Side-chain edits in a minibinder against a sulfurtransferase

The starting design is a helical minibinder of 72 residues, modelled in complex with a sulfurtransferase. All structures here are computed, and each effect on binding is a judgment drawn from a structure prediction's rating of the interface, with nothing measured.

Target sequence, possibly one domain of the protein: MALEVNGKTIETDDHGNLADPHTWDQDVAMAIAAADDTMGELTQEHFDVLKYLREEFFNNNGNQPMERQINKDMGKIWGKKISSKDLYNLFPGAPSKQGNRIAGLPYVNRKGGY

Starting design: QQLSPEEQEERRMRQEVRQAMFEIMRVLFNPRSREETQRALRGFLRMRERLGPRAKRKTSPAFLRRIRRALQ

The two are predicted to dock like this:
């Protein structure tokens, strides 16, 4: 499967996740979100989460954190306690699965998608 | 591809909304000039008006307020 970004074809898997995380950039993230009917616009808060997810994947042995860990770590990054609702407002299709897909990372293949 | 004329039109409209959302996000995150930004924002608002309910699902009230402020 594929995504068209700035005239370039970006390959995706059957779930819509990038085949190669290194083809990702800010424009690719915006294109993925624009094509997702459950997503609205990306904000700086969205990109803060995407950056965190990419750092966990590249700098922590391919870790793709569960929702509870994302909540805990983003709370530390933003300097405030946040709720599961806050993450679902950003990623209605689930923070881990949808967040990783928009971050250009592999499909999160866990039961329940957490 | 065996889409009906109605399905082909819906696909075309969805693609137009997707492209417009992509372009407006790019402009808001990486503005190149005030004139170019304002032209893109006005074009987006015209597209939203023309496409009506289809475009409404992709634009939150907060996003619309951000666009309007950027035009002031």
């Amino acid at each position: 499967m594929a995504l068209e970004v700035n005239g370039k074809t970006i390959e995706t898997d059957d779930h819509g996740n990038l085949a190669d995380p290194h083809t990702w950039d800010q424009d690719v993230a915006m294109a993925i979100a624009a094509a997702d009917d459950t997503m609205g616009e990306l904000t700086q808060e969205h990109f803060d989460v995407l950056k965190y997810l990419r750092e966990e994947f590249f700098n922590n042995n391919g870790n793709q954190p569960m929702e509870r860990q994302i909540n805990k770590d983003m709370g530390k990054i933003w300097g405030k306690k946040i709720s599961s609702k806050d993450l679902y407002n950003l990623f209605p299709g689930a923070p881990s699965k949808q967040g990783n897909r928009i971050a250009g990372l592999p499909y999160v293949n866990r039961k329940g998608g957490y | 591809q065996q889409l009906s004329p109605e399905e082909q039109e819906e696909r075309r409209m969805r693609q137009e909304v997707r492209q417009a959302m992509f372009e407006i996000m790019r402009v808001l995150f990486n503005p190149r000039s005030r004139e170019e930004t304002q032209r893109a924002l006005r074009g987006f608002l015209r597209m939203r008006e023309r496409l009506g309910p289809r475009a409404k699902r992709k634009t939150s009230p907060a996003f619309l307020r951000r666009i309007r402020r950027a035009l002031q």

The binder lays helix 1 across a helix of the target and the loop that follows it. Along helix 1, R14 forms a salt bridge with target D37, R18 rests on target A34 and A35, and M21 lies against target E41. F22 covers target V5, D27, M30 and A31, M25 meets target M30, E41 and L42, and F29 sits among target M30, L42, T43 and F47. R26 pairs with target D27 and hydrogen-bonds to target N6, while N30, just past the helix, hydrogen-bonds to target Q26. Later in the binder chain, K58 hydrogen-bonds to the backbone of target A33, A34, D36 and M39, and S60 and F63 both contact target E41.

The first design carries F63->T, in helix 4, and ranks far lower than the start. The phenyl ring lies against target E41, and with threonine in its place the binder can no longer be positioned with confidence. A short, branched side chain probably cannot supply the same reach or surface. F63 stays.

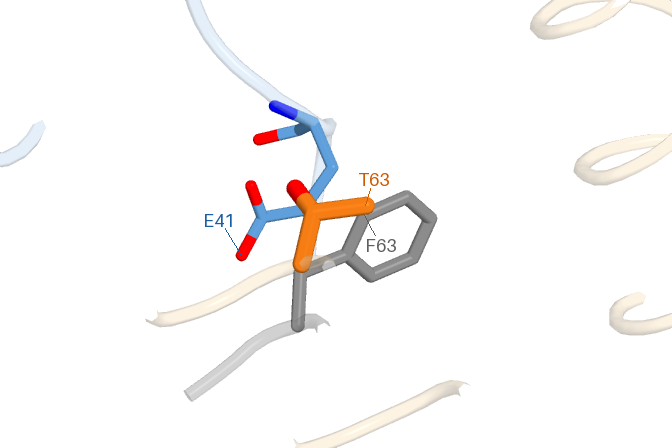
F63->T overlaid on the earlier pose near target E41, with the old side chain in gray, the new one in orange and the target's residues in blue. Each close-up shows one of several predicted models, with close polar atoms joined by dashes; the description keeps to bonds found in a majority of the models.

R18->S, in helix 1, is predicted to improve binding. Where arginine leans on target A34 and A35, serine makes a hydrogen bond to the backbone of target A34. Alanines leave the nearby main chain accessible, so a small polar residue may suit this close approach. This becomes the best design so far.

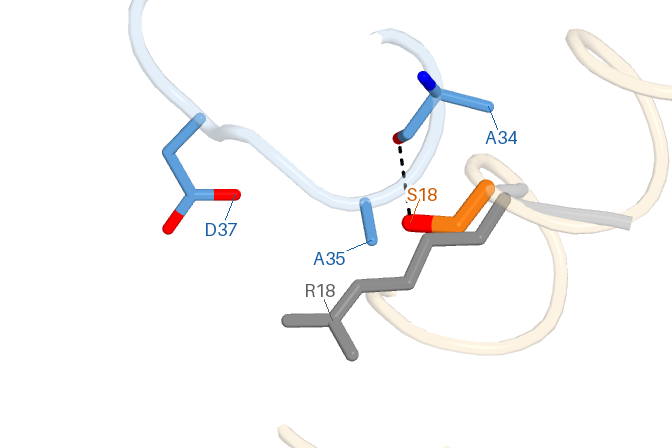
R18->S beside target A34, A35 and D37.

With S18->W, the design ranks far below the best design so far. The calculation no longer finds a reliable placement for the binder. The likely reading is that an indole is too bulky for a spot where serine reaches the backbone of target A34. S18 is kept.

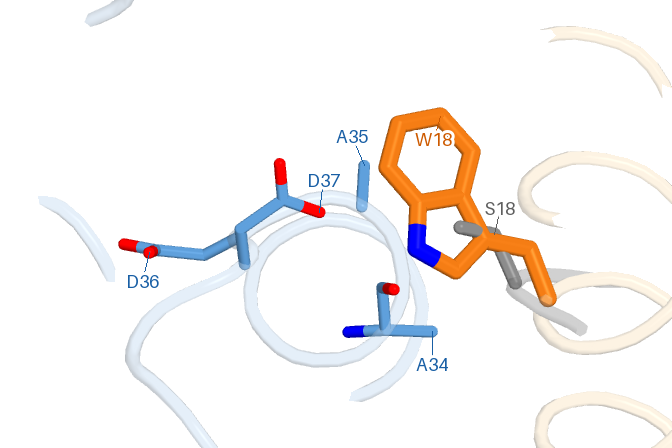
S18->W overlaid on the earlier pose, with target A34, A35, D36 and D37.

The calculation strongly disfavors M21->Y. This helix 1 position trades methionine's contact with target E41 for a contact with target A34, and the tyrosine hydroxyl finds no hydrogen-bond partner on the target. A rigid ring may fit beside the target loop less easily than a flexible chain. The edit is dropped.

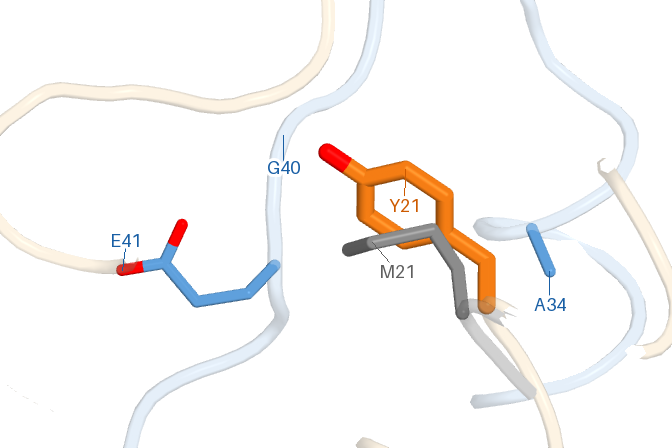
M21->Y with target A34, G40 and E41.

M21->K, at the same position, ranks higher. In place of methionine's contact with target E41, lysine lies along target A34 and hydrogen-bonds to the backbone of target A34, D36 and M39. Carbonyl oxygens exposed at the end of a helix are good partners for an ammonium group, which plausibly explains the gain. The pose also shifts: K58 now forms a salt bridge with target D37 and F63 reaches target G40, while R14 loses its salt bridge to target D37, F22 leaves target V5 and F29 leaves target L42. The best design so far is now R18->S/M21->K.

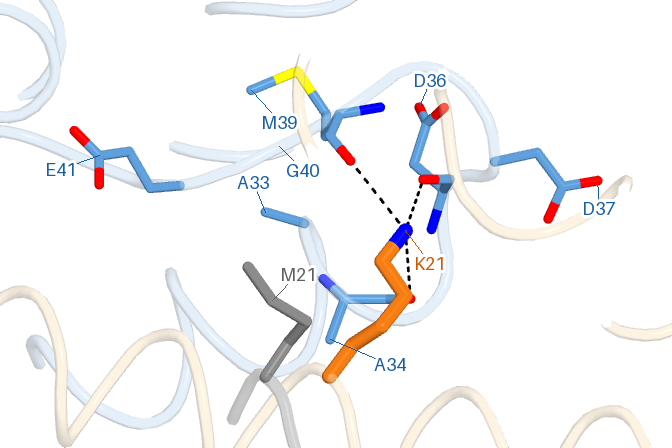
M21->K among target A33, A34, D36, D37, M39, G40 and E41.

F29->N is predicted to impair binding severely. At the end of helix 1, the ring fits against target Q26, M30, T43 and F47, whereas the asparagine variant has no dependable docking. A small amide is presumably a poor match for the methionine and phenylalanine in this patch. F29 is retained.

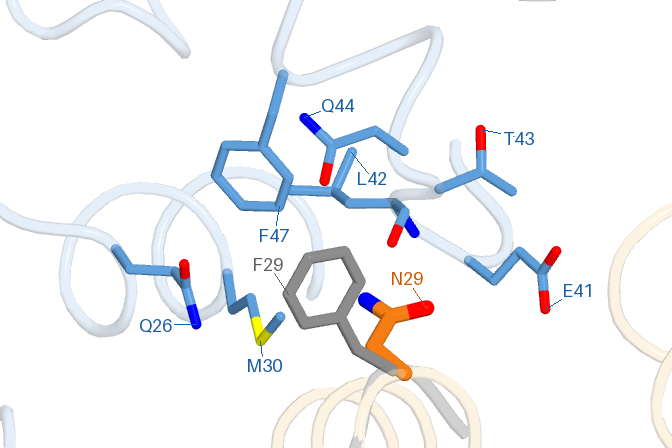
F29->N overlaid on the earlier pose, with target Q26, M30, E41, L42, T43, Q44 and F47.

Next, F63->A ranks far lower. The ring spans target G40 and E41 in the best design so far, and cutting it back to a methyl group leaves the binder's position uncertain. Together with the threonine result, this suggests that helix 4 needs a broad side chain to lay against the target loop. The edit is set aside.

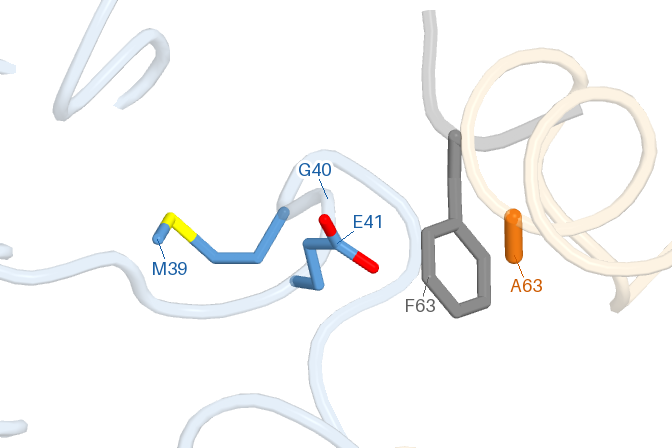
K58->V leaves the ranking about where it is. Valine, in helix 3, keeps lysine's contact with target D37 but cannot form its salt bridge, and R14 regains a salt bridge to that same aspartate. One ion pair may be compensating for the other, so the charge at position 58 appears dispensable. The best design so far keeps K58.



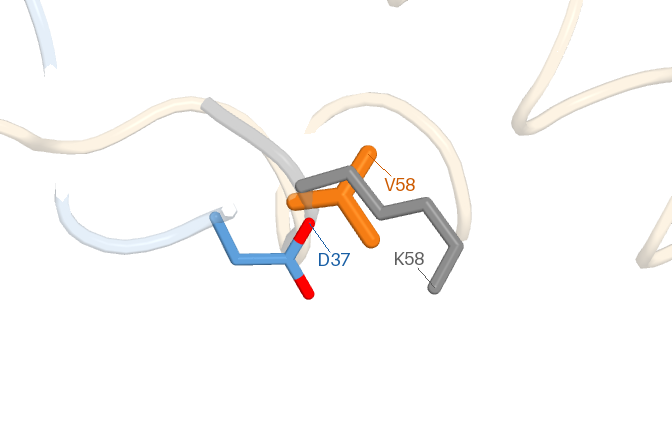
K58->V next to target D37.

M25->Y, in helix 1, is strongly disfavored. Methionine nestles among target M30, A34, G40 and L42. Tyrosine touches target M30, A33, A34 and L42 and adds a hydrogen bond to the backbone of target G40, but R26 loses its close packing with target D27, as does F63 with target E41. The larger ring may be wedging neighboring parts of the interface apart, at a cost the new bond does not repay. M25 stays.

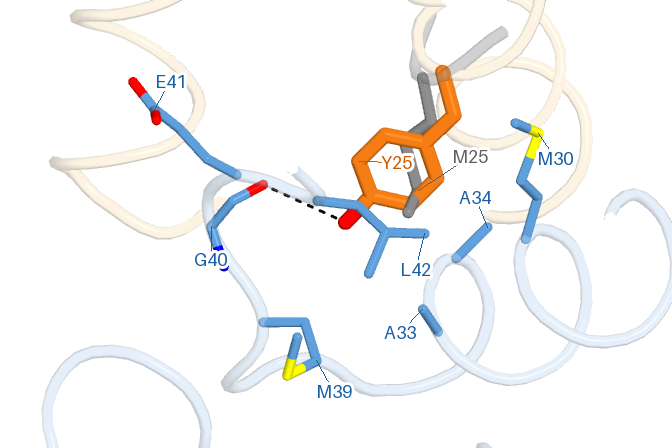
M25->Y surrounded by target M30, A33, A34, M39, G40, E41 and L42.

The design with K21->V falls far down the ranking. Valine still touches target A34 but cannot make lysine's hydrogen bonds to the backbone of target A34, D36 and M39. K58 also loses target D37, and F63 loses target G40. Hydrogen bonds appear from S18 and K58 to the target backbone and from R26 to target N6, yet they apparently cannot replace what lysine provides. K21 is kept.

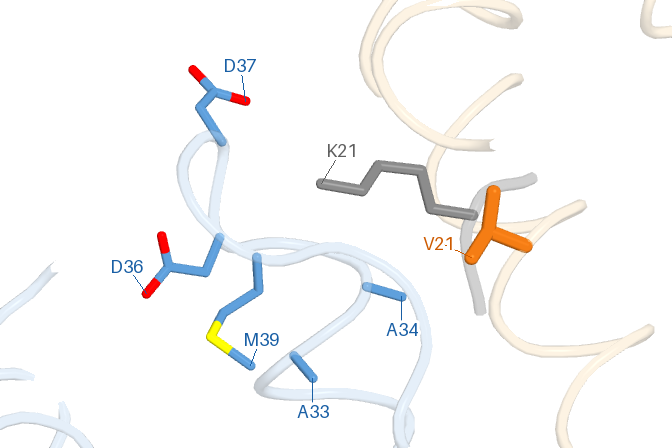
K21->V with target A33, A34, D36, D37 and M39.

For F63->K, the prediction is a large loss of binding. Without the ring over target G40 and E41, no trustworthy arrangement of the complex emerges. Lysine could in principle pair with the glutamate, so the result suggests that a flat packing surface matters more here than an opposite charge. F63 remains.

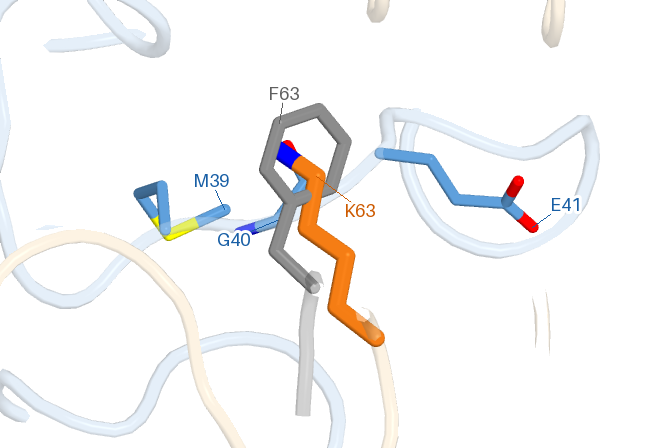
F63->K overlaid on the earlier pose, with target M39, G40 and E41.

F29->L ranks lower than the best design so far. Leucine holds on to target Q26, M30 and F47 but misses target T43. Nearby, M25 loses target L42 and R26 no longer lies against target D27. The setback is milder than with asparagine, consistent with a site that rewards nonpolar character and is better filled by the ring. The edit is not carried forward.

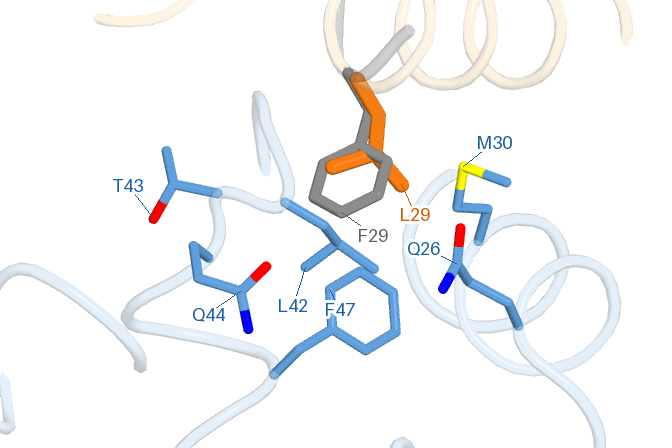
F29->L with target Q26, M30, L42, T43, Q44 and F47.

K21->L is disfavored by the calculation. Leucine rests against target A34 and G40, giving up lysine's bonds to the target backbone, and the pose shifts. S18 and N30 gain hydrogen bonds to target A34 and Q26, respectively, and F22 reaches target V5, while R26 loses target M30 and K58 loses target D37. Leucine costs less than valine, perhaps because it reaches farther, but nonpolar contact alone does not seem to match the ammonium group. K21 stays.

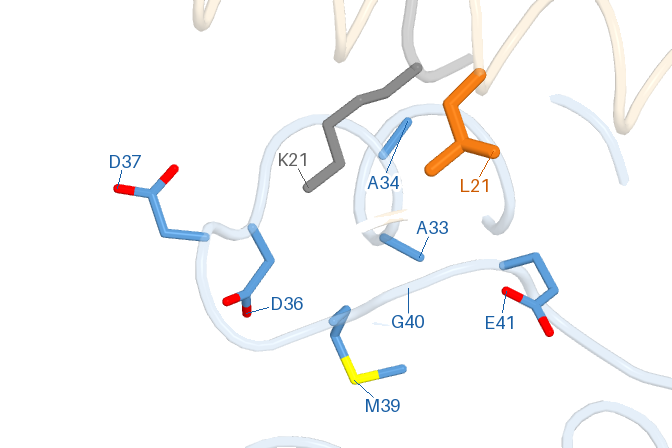
K21->L among target A33, A34, D36, D37, M39, G40 and E41.

K58->F is favored by the calculation. Lysine's salt bridge with target D37 disappears, and the ring only grazes that residue. R14 recovers its salt bridge to target D37 and S60 gains a hydrogen bond to the backbone of target M39, while K21 loses its bond to target M39 and M25 loses target L42. These contacts do not clearly explain the gain, since the R14 bridge also returns with valine, which makes no real difference. The best design so far becomes R18->S/M21->K/K58->F.

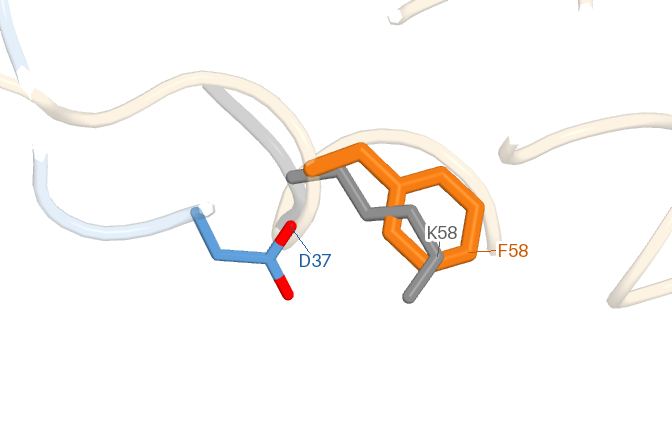
K58->F next to target D37.

On this background, F22->Q ranks far lower. The helix 1 ring covers target D27, M30 and A31, and with glutamine the binder cannot be placed reliably. A flexible polar side chain probably fails to cover the nonpolar face of this target helix. F22 is retained.

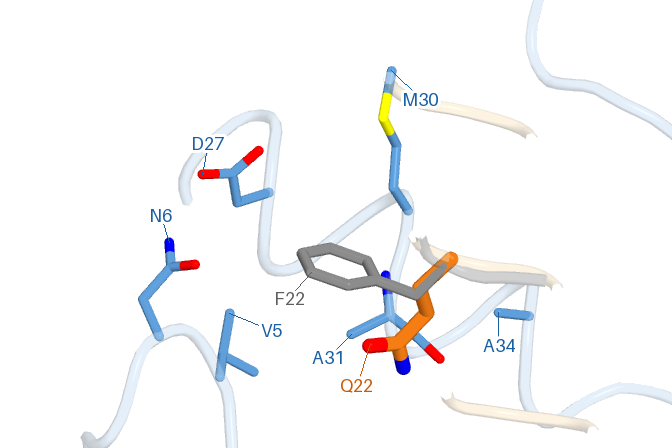
F22->Q overlaid on the earlier pose, with target V5, N6, D27, M30, A31 and A34.

K21->F is predicted to impair binding greatly. Phenylalanine has no donor to replace lysine's hydrogen bonds to the backbone of target A34 and D36, and the modelled docking becomes uncertain. As with tyrosine, an aromatic ring seems ill suited to the end of the target helix. The edit is dropped.

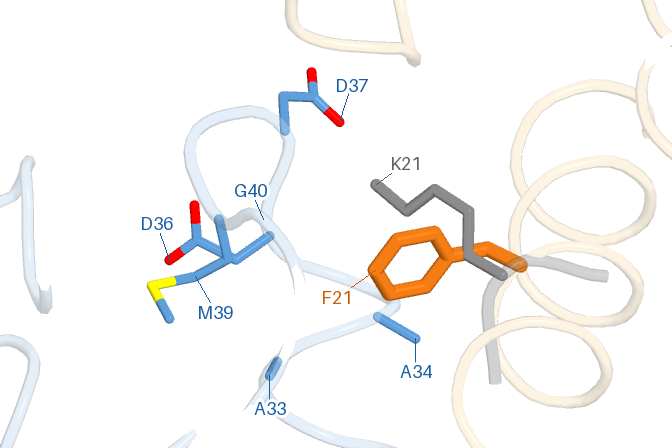
K21->F overlaid on the earlier pose, with target A33, A34, D36, D37, M39 and G40.

F29->L, tried again with F58 now present, ranks far lower. Phenylalanine contacts target Q26, M30, T43 and F47 as before, but this time the leucine variant yields no convincing complex. The cost of an edit thus appears to depend on the rest of the binder, though the contacts do not show why. F29 stays.

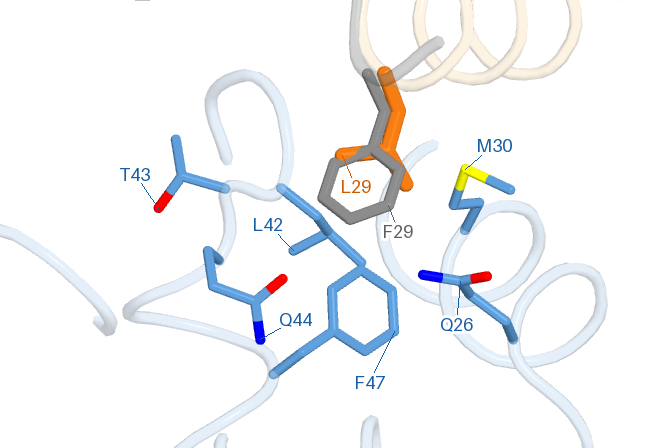
F29->L beside target Q26, M30, L42, T43, Q44 and F47.

R57->H has essentially no predicted effect on binding. Arginine and histidine at this helix 3 position both merely brush target D37, so there is probably little to gain or lose. The best design so far keeps R57.

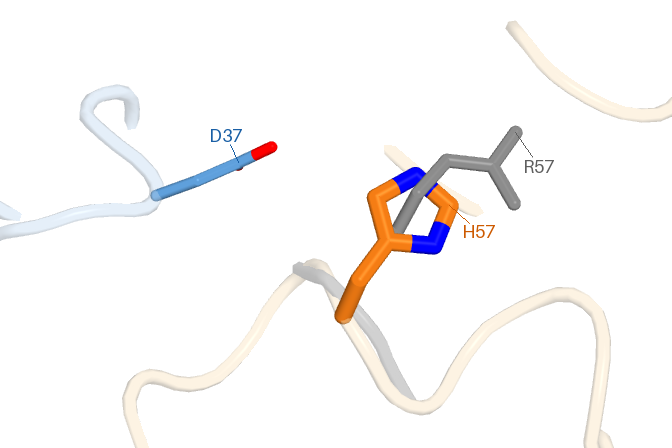
R57->H near target D37.

The design carrying L28->K, in helix 1, ranks lower. Leucine hardly reaches target E41, whereas lysine lies against it and forms a salt bridge. S18 picks up target A35 and M25 regains target L42, but K21 loses its hydrogen bond to the backbone of target D36 and R26 loses target M30. An ion pair at the rim may be worth less than the contacts it disturbs. L28 is kept.

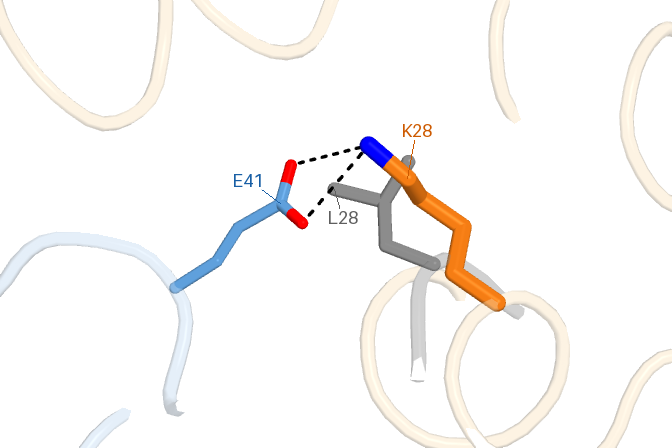
L28->K beside target E41.

The best design overall is R18->S/M21->K/K58->F. It ranks far higher than the start, and its interface is predicted with confidence.

Final design: QQLSPEEQEERRMRQEVSQAKFEIMRVLFNPRSREETQRALRGFLRMRERLGPRAKRFTSPAFLRRIRRALQ

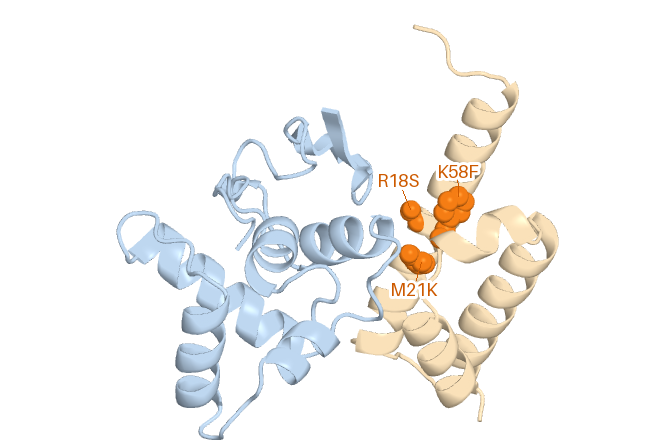
The whole final complex, with the target in pale blue, the binder in pale orange and the side chains of R18->S/M21->K/K58->F as orange spheres.

Against this target, the predictions favor a nonpolar stripe on binder helix 1 centered on target M30: phenylalanine at 22, a flexible methionine at 25, and phenylalanine at 29 reaching target T43 and F47. They also favor phenylalanine at binder position 63, lying over target G40 and E41, and lysine at 21, donating hydrogen bonds to the backbone of target A34 and D36. Among the residues tried, a small serine does best at binder position 18 and phenylalanine at 58, the latter for unclear reasons. Around this core, binder R14, R26 and R66 pair with target D37, D27 and E41, respectively, and binder S60 bonds to the backbone of target M39, although no edit tests these residues directly.

The predictions disfavor smaller or polar replacements for the binder's rings at 22, 29 and 63, bulky aromatics at 18, 21 and 25, and purely nonpolar side chains in place of K21. They also favor preserving the central packing and backbone hydrogen bonds over adding a new hydrogen bond or salt bridge that disturbs them.